# Side chains for a helical face of sigma24

A tryptophan, accompanied by leucines, valines and several arginines, marks a helical face of the RNA polymerase sigma24 factor from Micrococcales. This protein was the target for a minibinder of 64 residues.

Target sequence: MDEGQERAYREFAAGAIPHLHRVAYGASRDRHRADDLVQTTLEKMYVAWPRVGRTASSPLAYARKVLVRILIDEQRRAWFRREVSVDAVPEQPAYDGRLRSVEDTPELVAALARLSQRQRLAVLLRHVEGLSVAEVSESMGISESNVKAATREGLGVLREVWGASELAKGAAS

Starting binder: MRKKIEDFEGRAEFFEENGYLFVKYKGKEYKLEKITPENLEKKLKEYRENWPFLFILLAVLSEE

Predicted starting complex, target first:
């Protein structure tokens, strides 16, 4: 990988971190695990960068698919990953400084805890990341119909958890 | 008189009208809260720091 490709990767990674972390933290509800998932995603992106940086129409979309796959796999092996990442994983430079404000919203975290993982991912990808139903379907490997259902169900749970009065306070005048 | 204040990733636009903060999202407008010149920047910082929550809130209000 030449110096220009490395510079492009670093610029991509810096811009991608807040997007990836929002999904990772929302899905895992654990800051340490979310940081590990983002780091793993960025490492895989670095390895793939000579190809993906040139040919992908959206490297961020590719990275989101990688993250979702890692999240599913890491959920299955969460105990092993935590042991390894604490002691063995080399630190990647300077990716984590941009996400602190998301983690400081306790109402959001508490509300997301009420959703199933499928509902949580659908809501995060659809509405926090702003992806289309088709893009979420591709990232999660489920039908567009199931994306729509999971999103609707997830938003319904959030409406109940937050209480309509707090949301209506902002909408009512 | 409407004054555009801030745009979040081209997805939500904040504006002020008659002492109230509004947000426009997916073609709909939501009246948020009363503001003053003193507290406007503080309120915008709070929304900016919590903008993922903002988009989830707006999605709940807009009902997909």
């Amino acid at each position: 990988m030449d110096e220009g490709q490395e510079r492009a990767y670093r610029e991509f990674a810096a811009g991608a971190i807040p997007h990836l972390h929002r999904v990772a933290y929302g899905a895992s509800r654990d800051r340490h695990r979310a940081d590990d998932l983002v780091q793993t995603t960025l490492e895989k992106m670095y390895v793939a960068w000579p190809r993906v940086g040139r040919t992908a129409s959206s490297p961020l979309a590719y990275a989101r698919k990688v993250l979702v796959r890692i999240l599913i796999d890491e959920q299955r092996r969460a105990w092993f990953r935590r042991e390894v990442s604490v002691d063995a994983v080399p630190e990647q430079p300077a990716y984590d400084g941009r996400l602190r404000s998301v983690e400081d919203t306790p109402e959001l975290v508490a509300a997301l805890a009420r959703l199933s993982q499928r509902q949580r991912l659908a809501v995060l990808l659809r509405h926090v990341e702003g992806l289309s139903v088709a893009e979420v379907s591709e990232s999660m490997g489920i039908s567009e119909s199931n994306v729509k259902a999971a999103t609707r169900e997830g938003l319904g749970v959030l409406r109940e958890v937050w209480g309509a009065s707090e949301l209506a306070k902002g909408a009512a005048s | 008189m409407r004054k555009k204040i801030e745009d979040f990733e081209g997805r939500a636009e904040f504006f002020e009208e008659n002492g109230y903060l509004f947000v426009k999202y997916k073609g709909k407008e939501y009246k948020l809260e009363k503001i003053t010149p003193e507290n406007l920047e503080k309120k915008l910082k709070e929304y900016r720091e919590n903008w993922p929550f903002l988009f989830i809130l707006l999605a709940v209000l807009s009902e997909e």

Every structure and every effect on binding described here was computed, and none was measured. Each mutant was compared with the parent, meaning the best design up to that point. At the outset, the model could not place the binder on the target with confidence.

## The binder's second helix and its flanks

E63L was predicted to impair binding. It exchanged an acid for a hydrophobic side chain in the binder's C-terminal tail, but the mutant had no more definite a position on the target than its parent. There were therefore no reliable contacts to explain the loss.

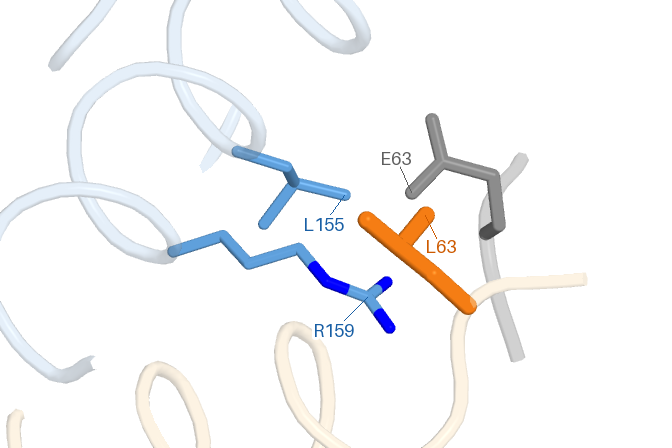
The E63L edit near target Leu155 and Arg159, with the old side chain in gray, the new one in orange and target residues in blue, as in all the close-ups. In every panel, a dashed line is a polar contact in that particular model; the text goes by what most predictions agree on, which may be fewer bonds.

F53Y left predicted binding about the same. The edit added a hydroxyl to an aromatic ring early in the second helix. Whereas Phe53 had no dependable placement, Tyr53 lay against target Leu108, a reasonable partner for a ring. That contact brought no clear advantage, and the parent was kept.

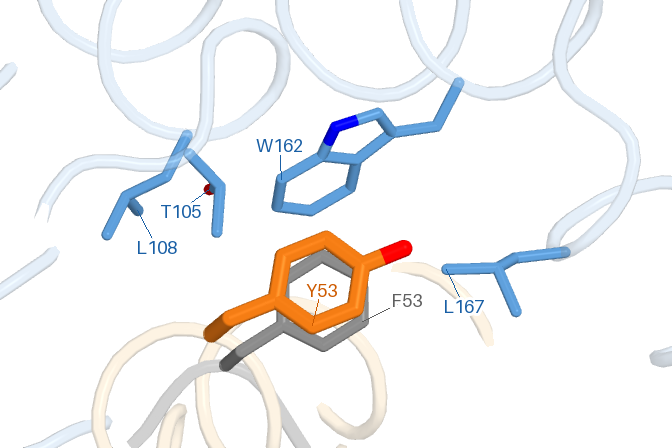
F53Y with target Thr105, Leu108, Trp162 and Leu167.

One turn along the helix, I56Y was predicted to impair binding. A branched aliphatic side chain became a longer ring with a polar tip. Such a group may have been harder to accommodate, but neither design docked convincingly enough to show it.

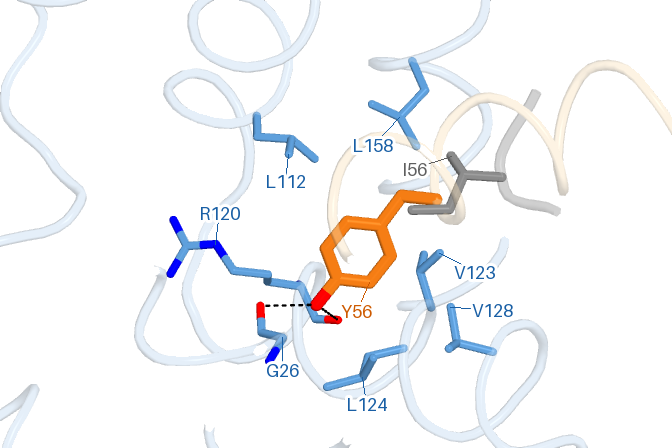
I56Y among target Leu112, Val123, Leu124, Val128 and Leu158.

The model also expected V60W to impair binding. Tryptophan needs far more room than valine, so crowding was a possible cause, although the binder's position remained unresolved.

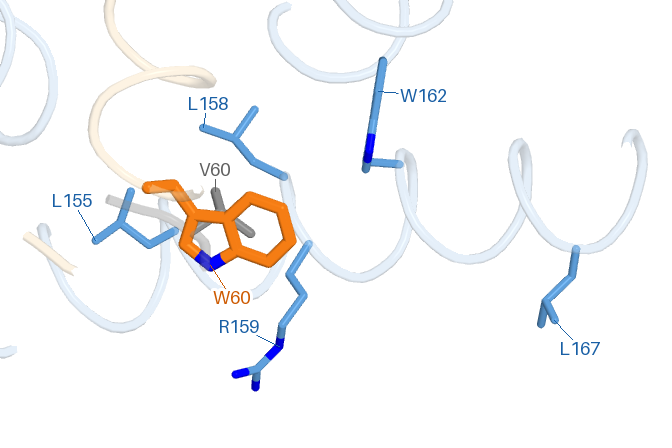
V60W beside target Leu155, Arg159, Trp162 and Leu167.

With F53H, predicted binding hardly changed. Histidine kept a flat ring at this position while making it smaller and more polar. No trustworthy interface emerged, and the edit was set aside.

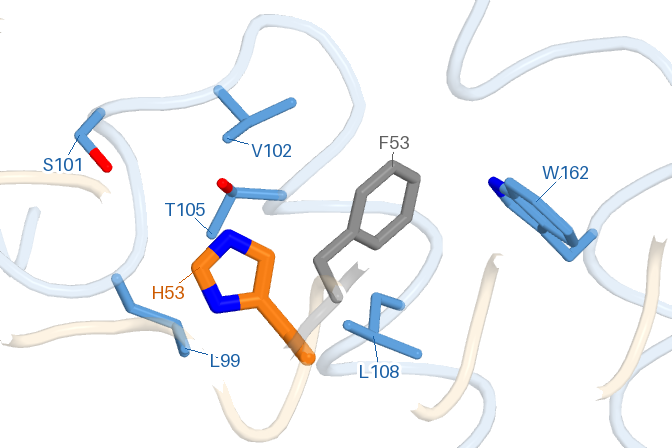
F53H with target Val102, Thr105, Leu108 and Trp162.

E9R + E49A + F55E was predicted to impair binding. The edits reversed a charge in an early loop, removed an acid from the first helix and replaced a ring with an acid in the second. With the docking still uncertain, the loss could not be traced to any one of them.

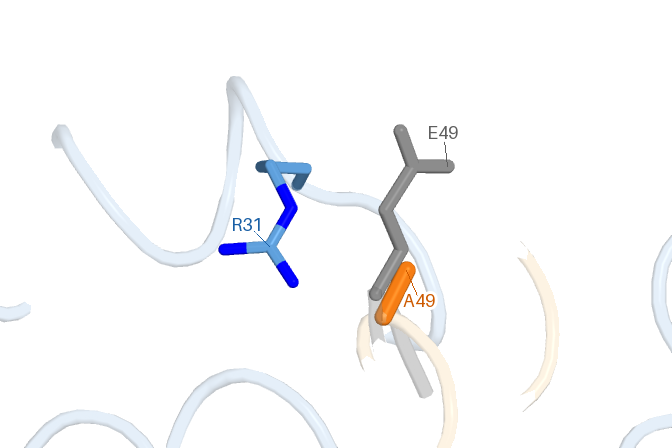
E49A near target Arg31, with the old binder laid onto the new pose.

W51Y + L54V + E63L was predicted to improve binding, and this mutant became the parent. Contacts could now be assigned. In the loop before the second helix, binder Tyr51 grazed target Arg22, while Val54 within the helix had no consistent partner. Binder Leu63 rested against target Leu155 and Arg159.

Leucine suits such a spot because it can meet both another leucine and the hydrocarbon stem of an arginine. Yet E63L alone had been unfavorable, so the gain evidently required one or both of the accompanying edits.

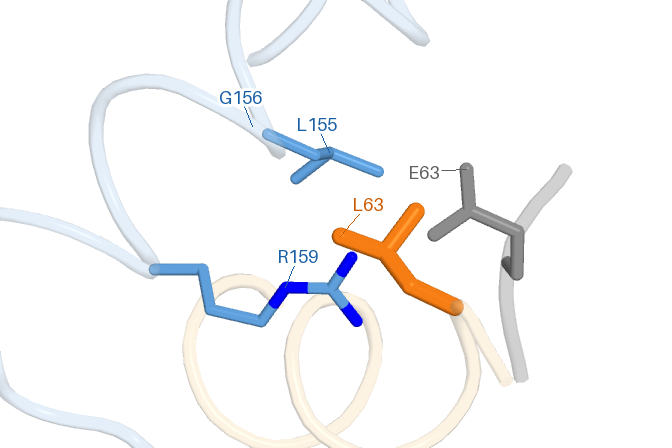
The E63L edit of the triple mutant, with target Leu155, Gly156 and Arg159.

P52F was predicted to impair binding. Binder Pro52 had nestled against target Arg22 and Val128, and with phenylalanine in its place the binder lost its well-defined position. Proline is compact, restrains the backbone and often sits well at the start of a helix. The substitution may have disturbed both the local shape and the fit.

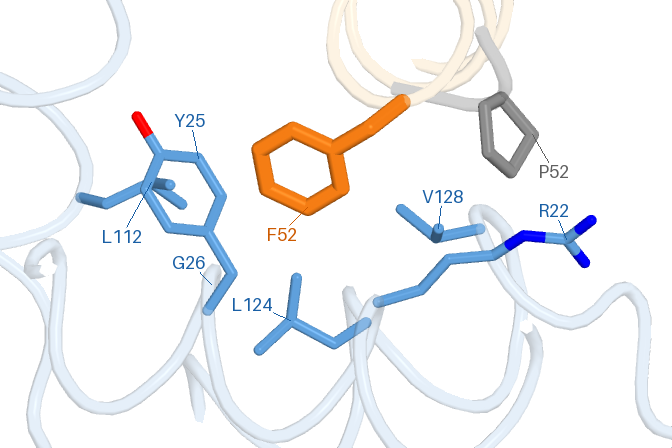
P52F with target Arg22, Tyr25, Leu124 and Val128.

## The binder's sheet and first helix

I5L + N18D + Y30F was predicted to improve binding, and all three edits were carried forward. Binder positions 5 and 30 lay in strands and position 18 in a loop, and none had a lasting contact with the target before or after.

The differences appeared elsewhere. Binder Glu9 formed a salt bridge with target Arg22 and binder Tyr47 met target Val102, although binder Glu46 came close to the similarly charged target Glu103. Binder Phe53, Ile56 and Val60 lost their contacts with target Leu124, Val123 and Leu155, respectively. The effect was presumably indirect, and no single edit could be credited.

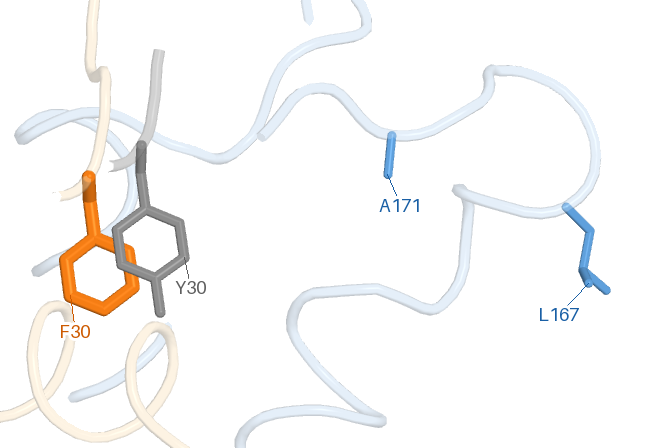
Y30F with target Leu167 and Ala171.

L32Q + E46A + F55I was predicted to impair binding severely. In the fourth strand, binder Leu32 had brushed target Arg100, whereas glutamine found no regular partner. Ala46 removed the potential repulsion from target Glu103, and Ile55 pressed more closely against target His127 and Val128 than Phe55 had.

The binder also shifted. It gained hydrogen bonds to target Tyr25 and the backbone of target Glu129, while binder Lys26 left target His127 and binder Asn50 left target Thr105. Several of these changes looked helpful in isolation, so the contacts did not account for so large a loss. The parent was retained.

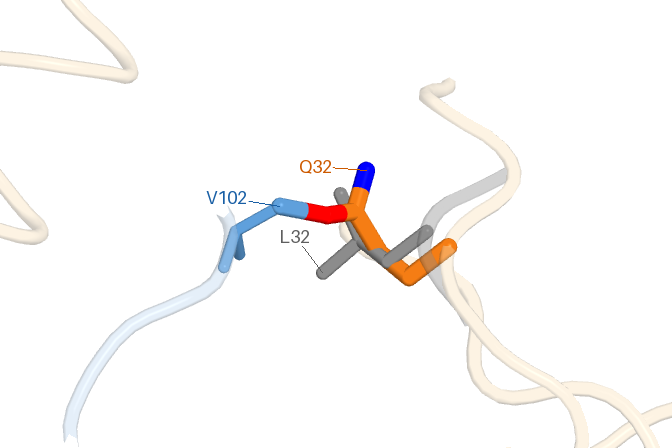
L32Q near target Val102, with the old binder laid onto the new pose.

A large impairment of binding was likewise predicted for R11N + E33F + K43S. In the parent, Arg11 of the second strand had hydrogen-bonded to the backbone of target His127 and Val128. Binder Lys43, in the first helix, had formed a salt bridge with target Glu103, and binder Glu33 had lightly touched target Ser101 and Val102.

The mutant could no longer be placed reliably. Asparagine lacks arginine's reach and serine lacks lysine's charge, so the loss of these polar anchors was a plausible explanation, though the three edits were not separated.

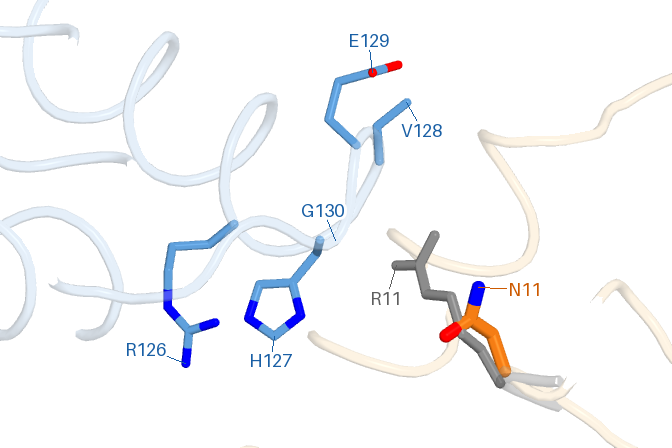
R11N beside target His127, Val128 and Glu129, with the mutant laid onto the earlier design's pose.

N50K was predicted to improve binding and supplied the next parent. At the end of the first helix, Asn50 had lain against target Val102 and Thr105. Lys50 instead reached target Leu108, a contact that its long hydrocarbon stem could support.

The binder moved as well. Its Phe53 gained target Leu108 and Leu124, and its Ile56 traded target Leu108 for Val123. Binder Glu46 drew away from target Glu103, and binder Tyr47 left target Val102. This single edit therefore seemed to act by reseating the second helix against the hydrophobic surface, perhaps also easing a repulsion.

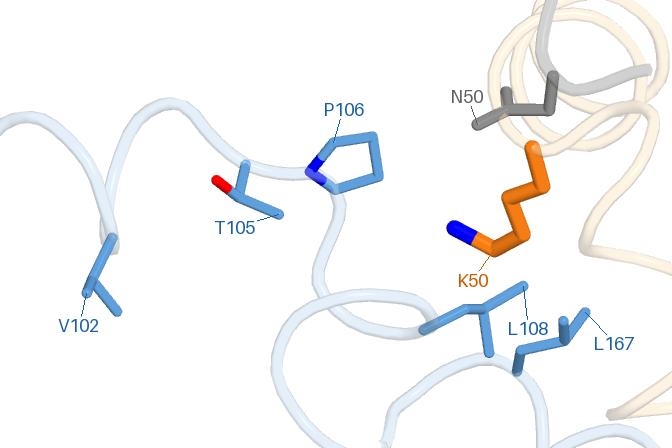
N50K with target Val102, Thr105, Leu108 and Leu167.

For F14L + F22Y + L40K, the prediction was that binding would be greatly impaired. These positions, in the binder's second and third strands and first helix, had no persistent target contacts in either design, so the interface offered no direct explanation. If they belonged to the binder's core, shrinking one side chain and adding a hydroxyl and a charge could have disrupted the fold.

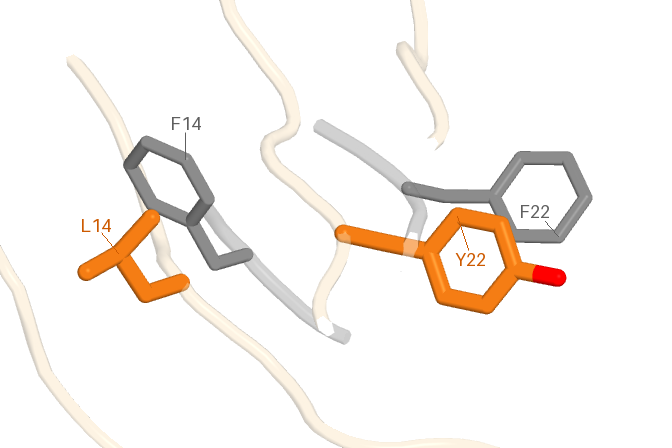
F22Y and F14L, with no target residue close enough to be drawn.

L32V was predicted to improve binding, and it was kept. Binder Leu32 had by now come to skim target Gly170 and Ala171, and the shorter valine skimmed only Gly170. Elsewhere, binder Tyr25 and Phe55 both closed onto target His127.

Valine favors strands and stays hydrophobic, unlike the glutamine tried earlier alongside other edits. It may have helped the sheet settle so that those rings could reach the histidine.

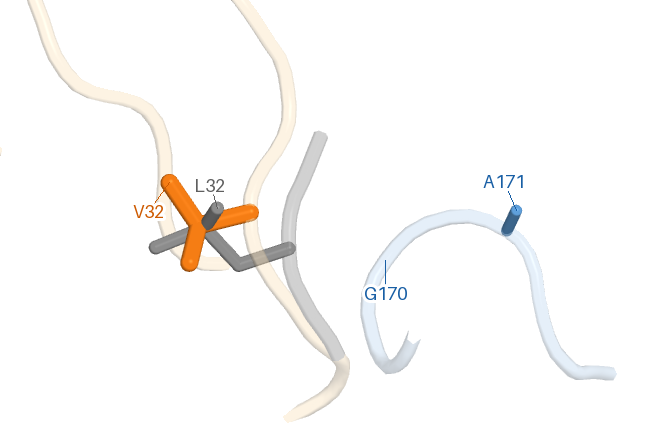
L32V beside target Gly170 and Ala171.

## The contact face of the second helix

L61F was predicted to impair binding, and the parent stood. Both leucine and phenylalanine at this position met target Leu167, so the larger ring won no new partner. Meanwhile, the salt bridge between binder Glu9 and target Arg22 disappeared, suggesting that the extra bulk was felt across the interface.

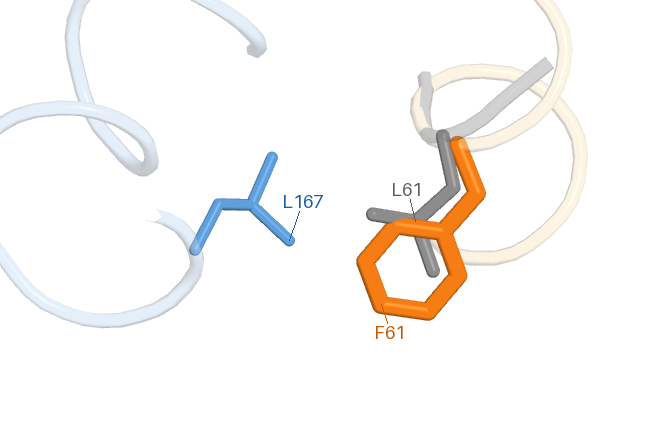
L61F beside target Leu167.

F53M was predicted to impair binding sharply. Binder Phe53 had occupied a pocket formed by target Arg22, Tyr25, Gly26, Leu108, Val109, Leu124 and Val128. Methionine kept Leu108 but otherwise turned to target Val102 and Thr105, and binder Lys50 lost its own contact with Leu108.

A flexible chain apparently could not fill the pocket as a flat ring did. The neutral results for tyrosine and histidine were consistent with this, since both are rings, but they came from a parent with no settled position and did not show that either would serve here.

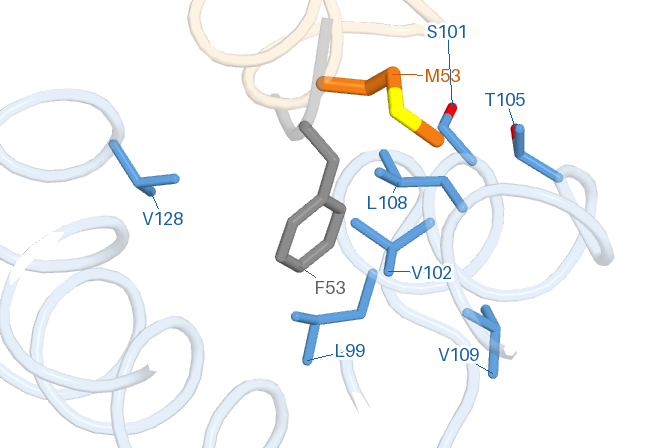
F53M with target Val102, Thr105, Leu108, Val109 and Val128.

## What this face of sigma24 wants

The best design carried I5L + N18D + Y30F + L32V + N50K + W51Y + L54V + E63L. It was predicted to bind far better than the starting binder, and its interface was modelled with confidence.

Best design: MRKKLEDFEGRAEFFEEDGYLFVKYKGKEFKVEKITPENLEKKLKEYREKYPFVFILLAVLSLE

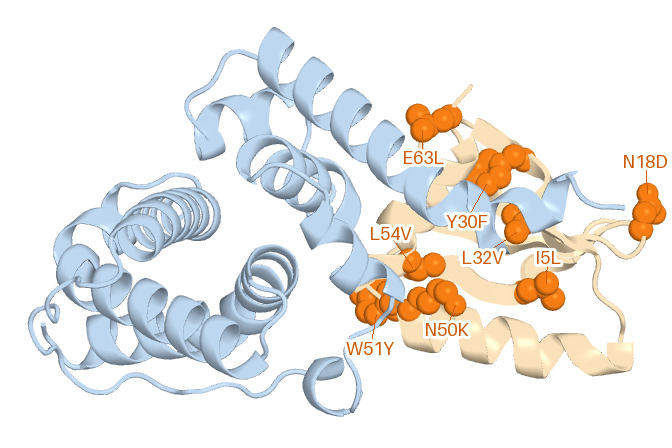
The whole final complex, with the target in pale blue, the binder in pale orange and the side chains that differ from the start as orange spheres.

The predictions favored a hydrophobic second helix, with compact Pro52 against target Arg22 and Val128 and the ring of Phe53 in the adjoining pocket. Aliphatic side chains continued the surface. Binder Ile56, Leu57 and Val60 gathered around target Trp162, binder Leu61 met target Leu167, and binder Ala59 and Leu63 met target Leu155. The long Lys50 was preferred to asparagine beside target Leu108, and valine to leucine at binder position 32.

Around this patch, the favored design supplied polar and aromatic partners, though these were not tested singly. Target Arg22 took a salt bridge from binder Glu9 and a hydrogen bond from binder Tyr51. Target His127 lay against binder Tyr25, Lys26 and Phe55, and binder Arg11 reached the backbone of target His127 and Val128. The backbone of binder Glu64 hydrogen-bonded to target Arg159.

The predictions disfavored methionine at binder position 53 and bulky aromatics at 52 and 61, as well as at 56 and 60, where the evidence came only from uncertain poses. They also argued for caution in shortening Arg11 or adding polarity to the binder's likely core, although those edits were tried only in combination.